Client: The target is a DUF6630 domain-containing protein, with this sequence: MSEDYVIEWDKNFADDLNVVANVFLSHNPTLWPTIFSQLSTQPEIFEDVDEDEYGLQDVLDCSGGDLGNNELAQAFLQVLRGEGFIHLVDWKGEDEEGELANFAADRFYELTKNLTDSEELRNLLVEITQEDEISDVCEAGDRYLDEIFERIQTELNKRGFQIFDLNEGSDTYNVVVLPMSEYKKIEDFNTPWLEVQDFLS

The starting minibinder is: GPAEEAKRLYLMKRHNRFRAKFEKIKRKLDAGQKIDRKKFKALVRPFKRFLEKAAEHWGIFTPEDQREILETKALMEELMRR

Modelled complex:
């Protein structure tokens, strides 16, 4: 096993991801470039870690040795998740009631540093996304998560924030929250391997 | 051929690491311990990608390899229901 990895990703896609990275990681601007460089030149350093902060070992393990645009997108998403920007939820629903409402309030706090406003938002979002409120409106269980997203997005939009999916084509949402001005910088990001997709469209 | 055998061994090495992680989660749940559900979901997604890669190369695996991969898939699905 003298040569385990072949780099196959496109420079244009890598450059496009850097634009998204600058939006999310502006306070730590060397993080993604450093990881990208390591993946490009020394991916094996991620193979033998006991505690993989970002789960990059798993991305390498699923690659079969070919590191293409898909693998680059997955590595990027894992970094954003490990940095606390992404909440994972299956399309079928939350694991615990209120988890998306709480994530949105937590992100609002991190972006505003206003504890009073974030706790008021949390209480509102938990209330309007309760299962009892949703099941009466939807009548279809497999669409109740869309209603949760729409209610959270509506309230965040009133406050100048956007909630959206970094869509990679799986049955799992990569839920993120940004100020509207930052979302607008990347809202048109759309590639076969990763796209910005809001919940009200 | 030798290239196919090298690919098979490589992919099975990767499979075995996924399986070990799922087995560890199973042991925690069997012991009544809580698990980090977000971390579990972060493991499931790349394993599903691994299954897609394995399917692309399905013919290079021995019948025993194929059985093991499918057993790990079934284990993941069991853990998702718990």
């Amino acid at each position: 096993m003298s040569e385990d990895y072949v780099i196959e990703w496109d420079k244009n896609f890598a450059d496009d991801l850097n634009v998204v990275a600058n939006v999310f990681l502006s306070h730590n601007p060397t993080l993604w470039p450093t990881i990208f460089s390591q993946l490009s030149t020394q991916p094996e350093i991620f193979e033998d870690v006991d505690e993989d902060e970002y789960g990059l070992q798993d991305v390498l393990d699923c690659s079969g040795g070919d590191l293409g645009n898909n693998e680059l997108a997955q590595a990027f998403l894992q970094v954003l998740r490990g940095e606390g920007f992404i909440h994972l939820v299956d399309w079928k629903g939350e694991d615990e009631e209120g988890e998306l409402a709480n994530f949105a309030a937590d992100r609002f706090y991190e972006l505003t540093k206003n504890l009073t406003d974030s706790e008021e938002l949390r209480n509102l979002l938990v209330e309007i996304t309760q299962e009892d409120e949703i099941s009466d409106v939807c009548e279809a269980g497999d669409r109740y998560l869309d209603e949760i997203f729409e209610r959270i997005q509506t309230e965040l939009n009133k406050r100048g924030f956007q909630i959206f999916d970094l869509n990679e084509g799986s049955d799992t949402y990569n839920v993120v929250v940004l100020p509207m001005s930052e979302y607008k910088k990347i809202e048109d990001f759309n590639t076969p391997w990763l796209e910005v997709q809001d919940f009200l469209s | 051929g030798p290239a196919e055998e090298a690919k098979r061994l490589y992919l099975m090495k990767r499979h075995n690491r996924f399986r070990a992680k799922f087995e560890k989660i199973k042991r925690k749940l069997d012991a009544g311990q809580k698990i980090d559900r977000k971390k579990f979901k972060a493991l499931v997604r790349p394993f599903k990608r691994f299954l897609e890669k394995a399917a692309e190369h399905w013919g290079i695996f021995t019948p025993e390899d194929q059985r093991e991969i499918l057993e790990t898939k079934a284990l993941m699905e069991e853990l998702m229901r718990r």

Consultant: All the structures and outcomes I describe are predictions rather than measurements, and real binding may differ.

Client: The first trial mutates the binder's arginine 45 to isoleucine, in its second helix. What happens?

Consultant: Predicted binding is greatly improved, and this becomes the best design so far. Arg45 forms a salt bridge with the target's Glu168 and a hydrogen bond with its Asn174. Isoleucine gives these up and rests against target Leu88 and Thr172. Nearby, binder Lys41 gains a hydrogen bond to the target's Leu88 backbone, and the backbone of binder Ala42 gains one to target Gln78, though some contacts elsewhere are lost. A compact nonpolar side chain seems to suit this spot better than a long charged one.

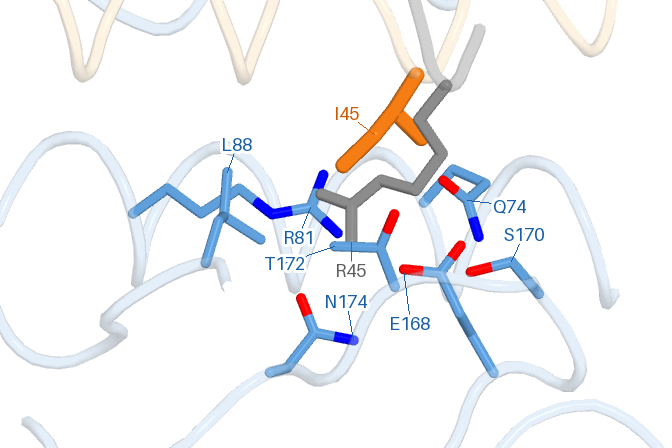
Arginine 45 to isoleucine, with the old side chain in gray, the new one in orange, and target residues including Leu88, Glu168, Thr172 and Asn174 in blue. In every panel, a dashed line is a polar contact in that particular model; the description keeps to bonds found in a majority of the models.

Client: Keeping Ile45, what about phenylalanine 50 to arginine, further along that helix?

Consultant: That is a poorer predicted binder, so Phe50 stays. Either side chain lies against the target's Cys62. The variant adds salt bridges elsewhere, to target Asp48 and Glu71, but loses hydrogen bonds to the target backbone at Gly65 and Leu88. My inference is that the surface around Cys62 prefers a nonpolar ring to a charged group, which is costly to take out of water.

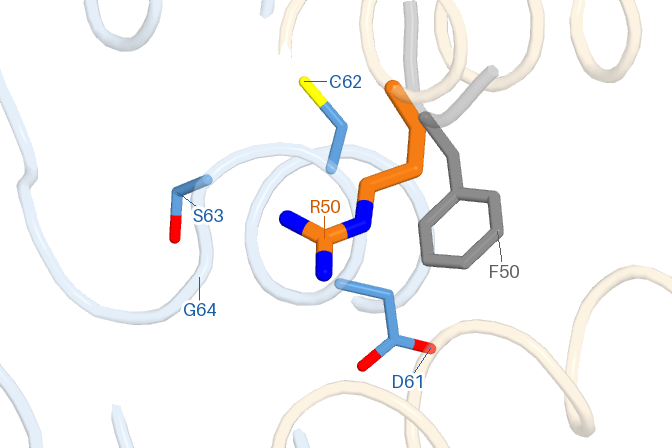
Phenylalanine 50 to arginine, beside target Asp61, Cys62, Ser63 and Gly64.

Client: How does lysine 48 to arginine fare, also in the second helix?

Consultant: Predicted binding is reduced, and the mutation is dropped. Lys48 makes a salt bridge with target Asp171, whereas arginine loses that pairing and only grazes target Asp90 and Thr172. The charge is the same, so the difference probably lies in how each side chain positions it.

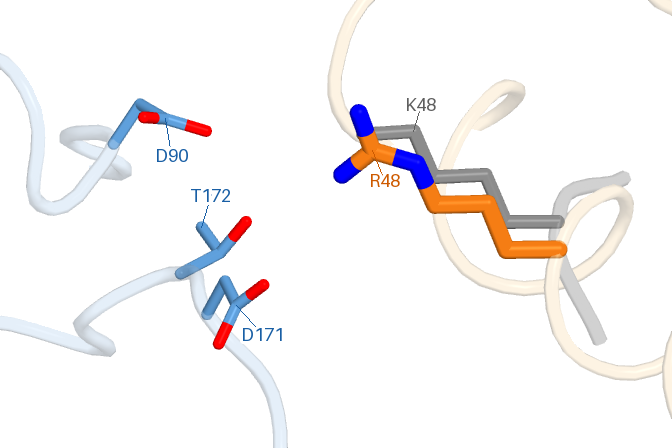
Lysine 48 to arginine, with target Asp90, Asp171 and Thr172.

Client: And phenylalanine 18 to methionine, in the binder's first helix?

Consultant: The modelled interface deteriorates sharply, so Phe18 is kept. In the best design so far, its ring lies against target Asp58 and Asp61. The methionine variant cannot be placed reliably on the target, leaving no new contacts to interpret. Nonpolar character alone appears insufficient here, and the ring's broad, rigid shape may matter.

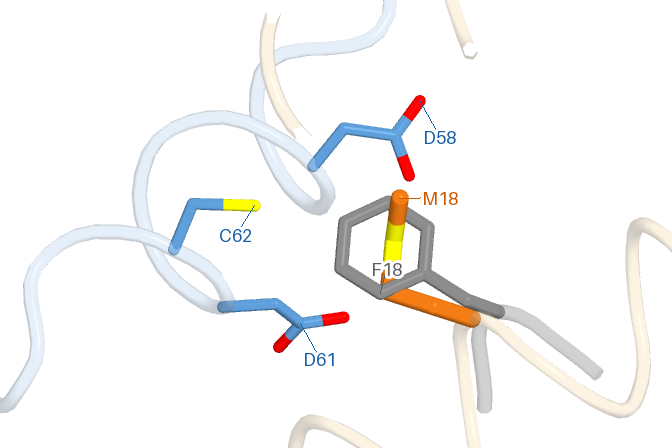
Phenylalanine 18 to methionine, near target Asp58, Asp61 and Cys62.

Client: Back in the second helix, what does isoleucine 45 to lysine do?

Consultant: It makes a much poorer predicted binder, and Ile45 remains. Lysine reaches target Glu168 and Asn174 as the original arginine does, and still touches Thr172. However, it leaves target Leu88, and binder Lys41 loses its hydrogen bond to that residue's backbone. This suggests that a salt bridge here cannot make up for a close nonpolar fit against Leu88.

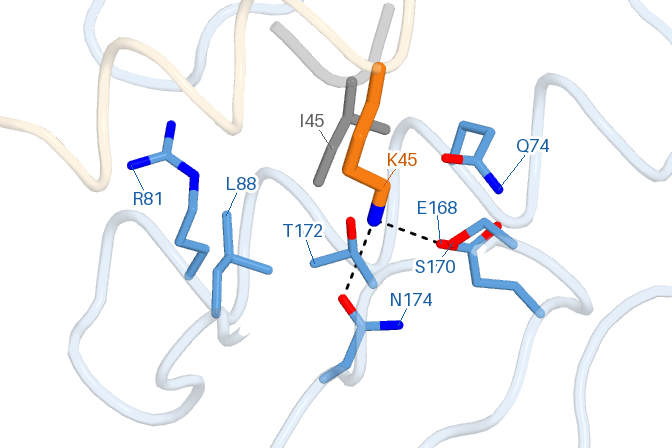
Isoleucine 45 to lysine, among target residues including Leu88, Glu168, Thr172 and Asn174.

Client: What about isoleucine 45 to tyrosine?

Consultant: Predicted binding is greatly reduced, so isoleucine is retained. Ile45 sits against target Leu88 and Thr172, but with tyrosine there is no dependable bound arrangement to examine. Its large ring and polar hydroxyl may not fit the space that isoleucine occupies.

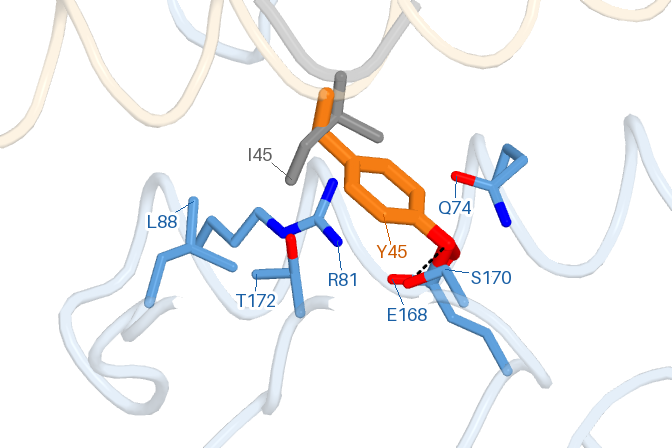
Isoleucine 45 to tyrosine, with target residues including Gln74, Arg81, Leu88 and Thr172.

Client: The next trial takes phenylalanine 18 to lysine. How does it compare?

Consultant: It is a far poorer predicted binder than the best design so far, and is set aside. Since Phe18 touches target Asp58 and Asp61, a positive charge might look attractive, yet the binder's position on the target becomes uncertain. The ring's packing is probably worth more here than a possible charge pairing.

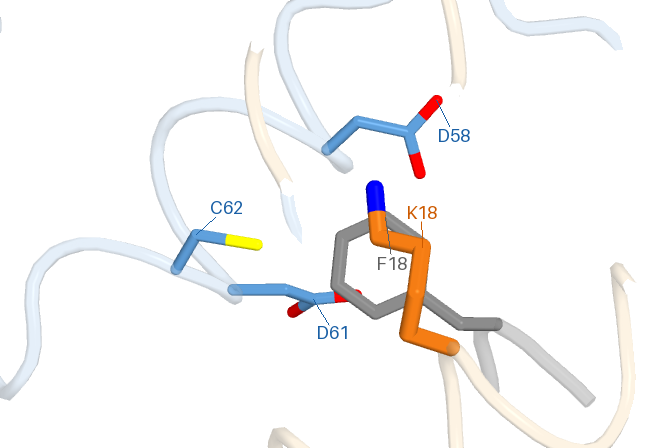
Phenylalanine 18 to lysine, alongside target Asp58, Asp61 and Cys62.

Client: And isoleucine 45 to glutamate?

Consultant: The modelled interface deteriorates severely, and Ile45 stays. No trustworthy pose emerges to show what replaces the contacts with target Leu88 and Thr172. A carboxylate would plausibly be a poor partner for leucine and could be repelled by target Glu168. Isoleucine now outranks both kinds of charge and a bulky aromatic at this position.

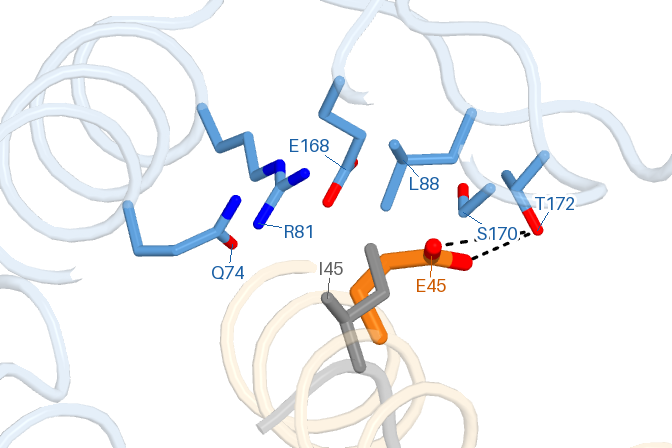
Isoleucine 45 to glutamate, with target residues including Arg81, Leu88, Glu168 and Thr172.

Client: One helical turn along, what comes of arginine 49 to methionine?

Consultant: This is a much better predicted binder, so Met49 joins Ile45 in the best design so far. In the preceding design, Arg49 leans on target Cys62 and Gln74 without forming a salt bridge. Methionine keeps those contacts and adds target Asn70. The first helix also engages further: binder Lys7 hydrogen-bonds to the target's Gly64 backbone, binder Tyr10 meets target Gly65, and binder Phe18 reaches target Cys62. Methionine likely supplies the reach needed here without burying an unpaired charge.

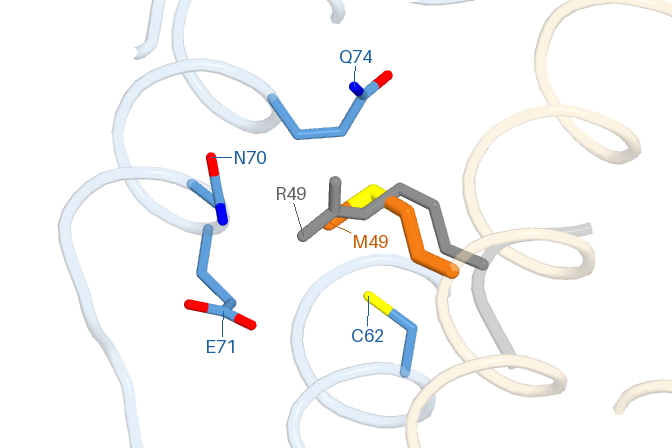
Arginine 49 to methionine, next to target Cys62, Asn70, Glu71 and Gln74.

Client: On that design, what about lysine 38 to glutamine, near the start of the second helix?

Consultant: Predicted binding is improved, and Gln38 is carried forward too. Lys38 only brushes target Leu88. Glutamine settles against target His87 and Leu88 and forms a hydrogen bond with the Leu88 backbone. Its shorter, neutral amide seems well matched to the exposed backbone of this target strand.

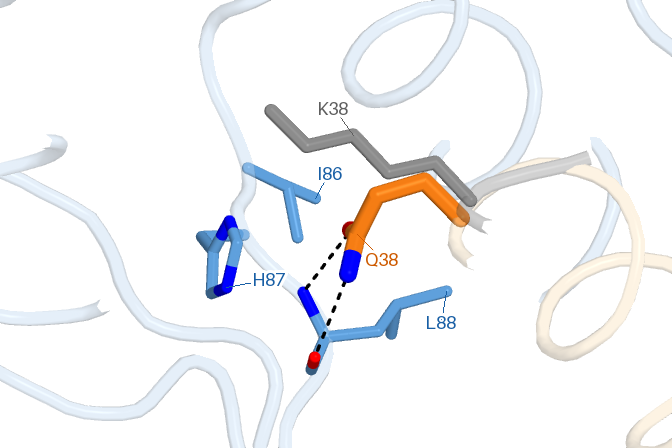
Lysine 38 to glutamine, by target Ile86, His87 and Leu88.

Client: In the first helix, how does arginine 14 to methionine turn out?

Consultant: Predicted binding is essentially unchanged, so the best design so far keeps Arg14. Arginine forms salt bridges with target Glu47 and Asp61. Methionine loses them but still lies against Asp61. Binder Tyr10 also loses its hydrogen bond to target Gly65, and binder Lys53 its contact with target Gly64. These losses do not explain the level result, though salt bridges can add little when water competes for the charges.

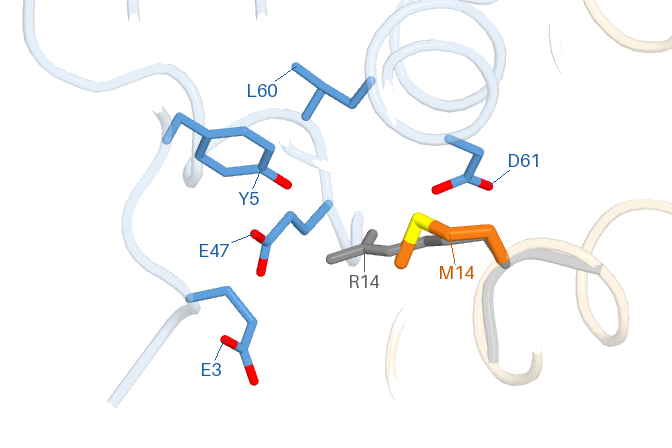
Arginine 14 to methionine, with target residues including Tyr5, Glu47 and Asp61.

Client: What about tyrosine 10 to arginine, a turn earlier?

Consultant: The variant is neither a better nor a poorer predicted binder, and is not adopted. Tyr10 touches target Glu3, Gly64 and Gly65, with a hydrogen bond to the Gly65 backbone, while arginine merely skims target Asp4. Binder Arg14 loses its salt bridge to target Glu47 and gains contact with target Gly64, which binder Lys7 and Lys53 no longer reach. Contacts along these target loops apparently can shift at little cost.

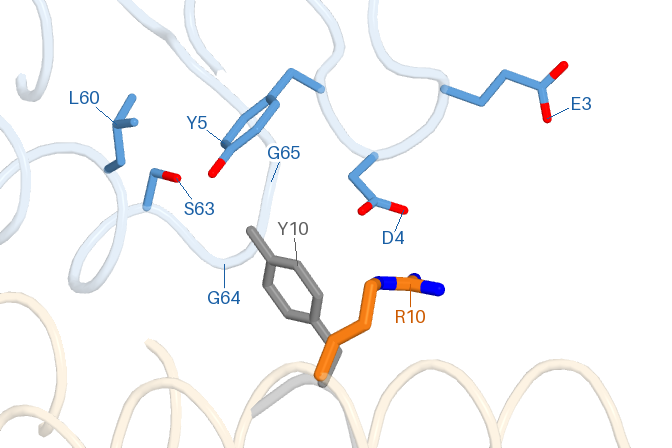
Tyrosine 10 to arginine, near target residues including Glu3, Asp4, Gly64 and Gly65.

Client: And tyrosine 10 to leucine?

Consultant: The modelled interface holds about steady, and Tyr10 stays. Leucine makes only glancing contact with target Asp4 and Gly64, and its side chain cannot supply tyrosine's hydrogen bond to Gly65. Taken with the arginine trial, this suggests that Tyr10 contributes less than its contacts would imply.

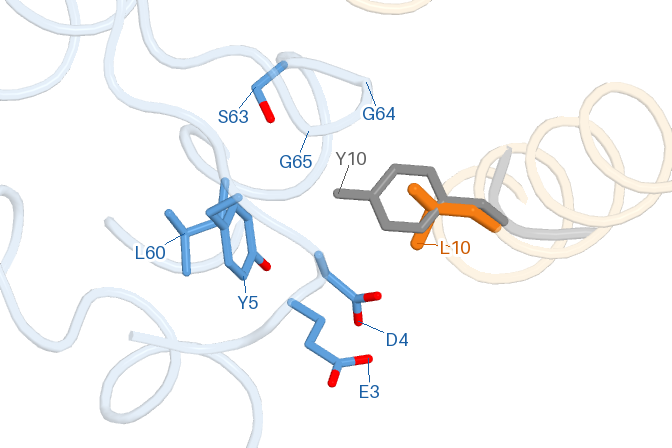
Tyrosine 10 to leucine, with target residues including Glu3, Asp4, Gly64 and Gly65.

Client: What does methionine 80 to lysine do, in the binder's third helix?

Consultant: It leaves predicted binding about the same, so Met80 is retained. Both side chains sit at the very edge of contact with target Asp90. Lysine forms no salt bridge with it, perhaps because the position is too peripheral.

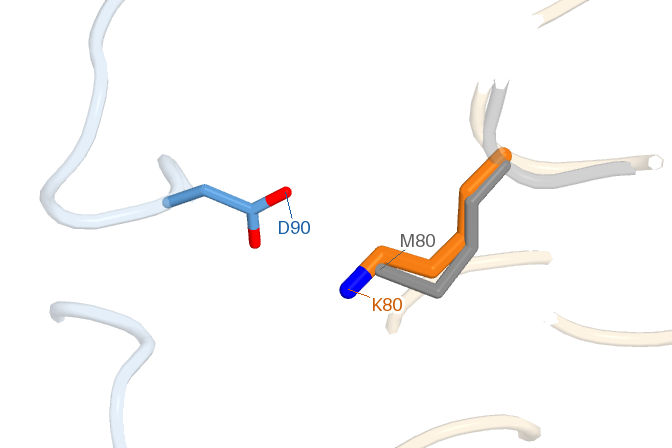
Methionine 80 to lysine, with target Asp90.

Client: How about phenylalanine 18 to asparagine?

Consultant: Predicted binding is reduced, and the mutation is not kept. In the best design so far, Phe18 covers target Asp58, Asp61 and Cys62. The smaller, polar asparagine scarcely reaches the aspartates, and binder Pro46 also loses contact with target Cys62. As with methionine and lysine, the likely problem is the missing broad ring.

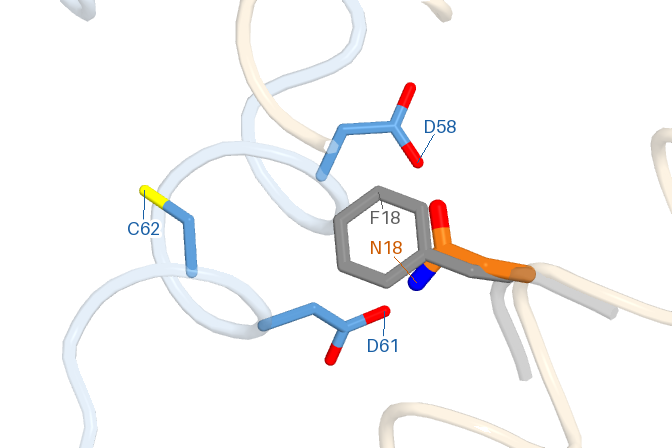
Phenylalanine 18 to asparagine, beside target Asp58, Asp61 and Cys62.

Client: Which design is best overall?

Consultant: The one combining arginine 45 to isoleucine, arginine 49 to methionine and lysine 38 to glutamine. It is a far better predicted binder than the start, and its interface is modelled with confidence.

Its sequence is: GPAEEAKRLYLMKRHNRFRAKFEKIKRKLDAGQKIDRQKFKALVIPFKMFLEKAAEHWGIFTPEDQREILETKALMEELMRR

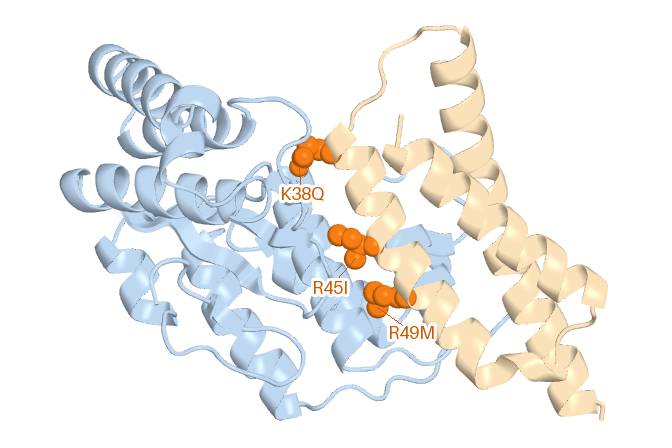
The whole final complex, with the target in pale blue, the binder in pale orange and the side chains that differ from the start as orange spheres.

Client: So what does this target want from a binder?

Consultant: The predictions favor well-fitted nonpolar side chains at the heart of the interface, even though the site is rich in acidic residues. On the binder, that means a compact, branched isoleucine at 45 against target Leu88 and Thr172, a flexible methionine at 49 against target Cys62, Asn70 and Gln74, and phenylalanine rings at 18 and 50 around Cys62. They favor polar groups with a specific partner, namely glutamine at 38 for the target's Leu88 backbone and lysine at 48 for its Asp171.

Binder positions 10, 14 and 80 tolerate the mutations tried, with no predicted gain. The choices to avoid are a charge or a bulky tyrosine at 45, arginine at 48, 49 or 50, and giving up the ring at 18.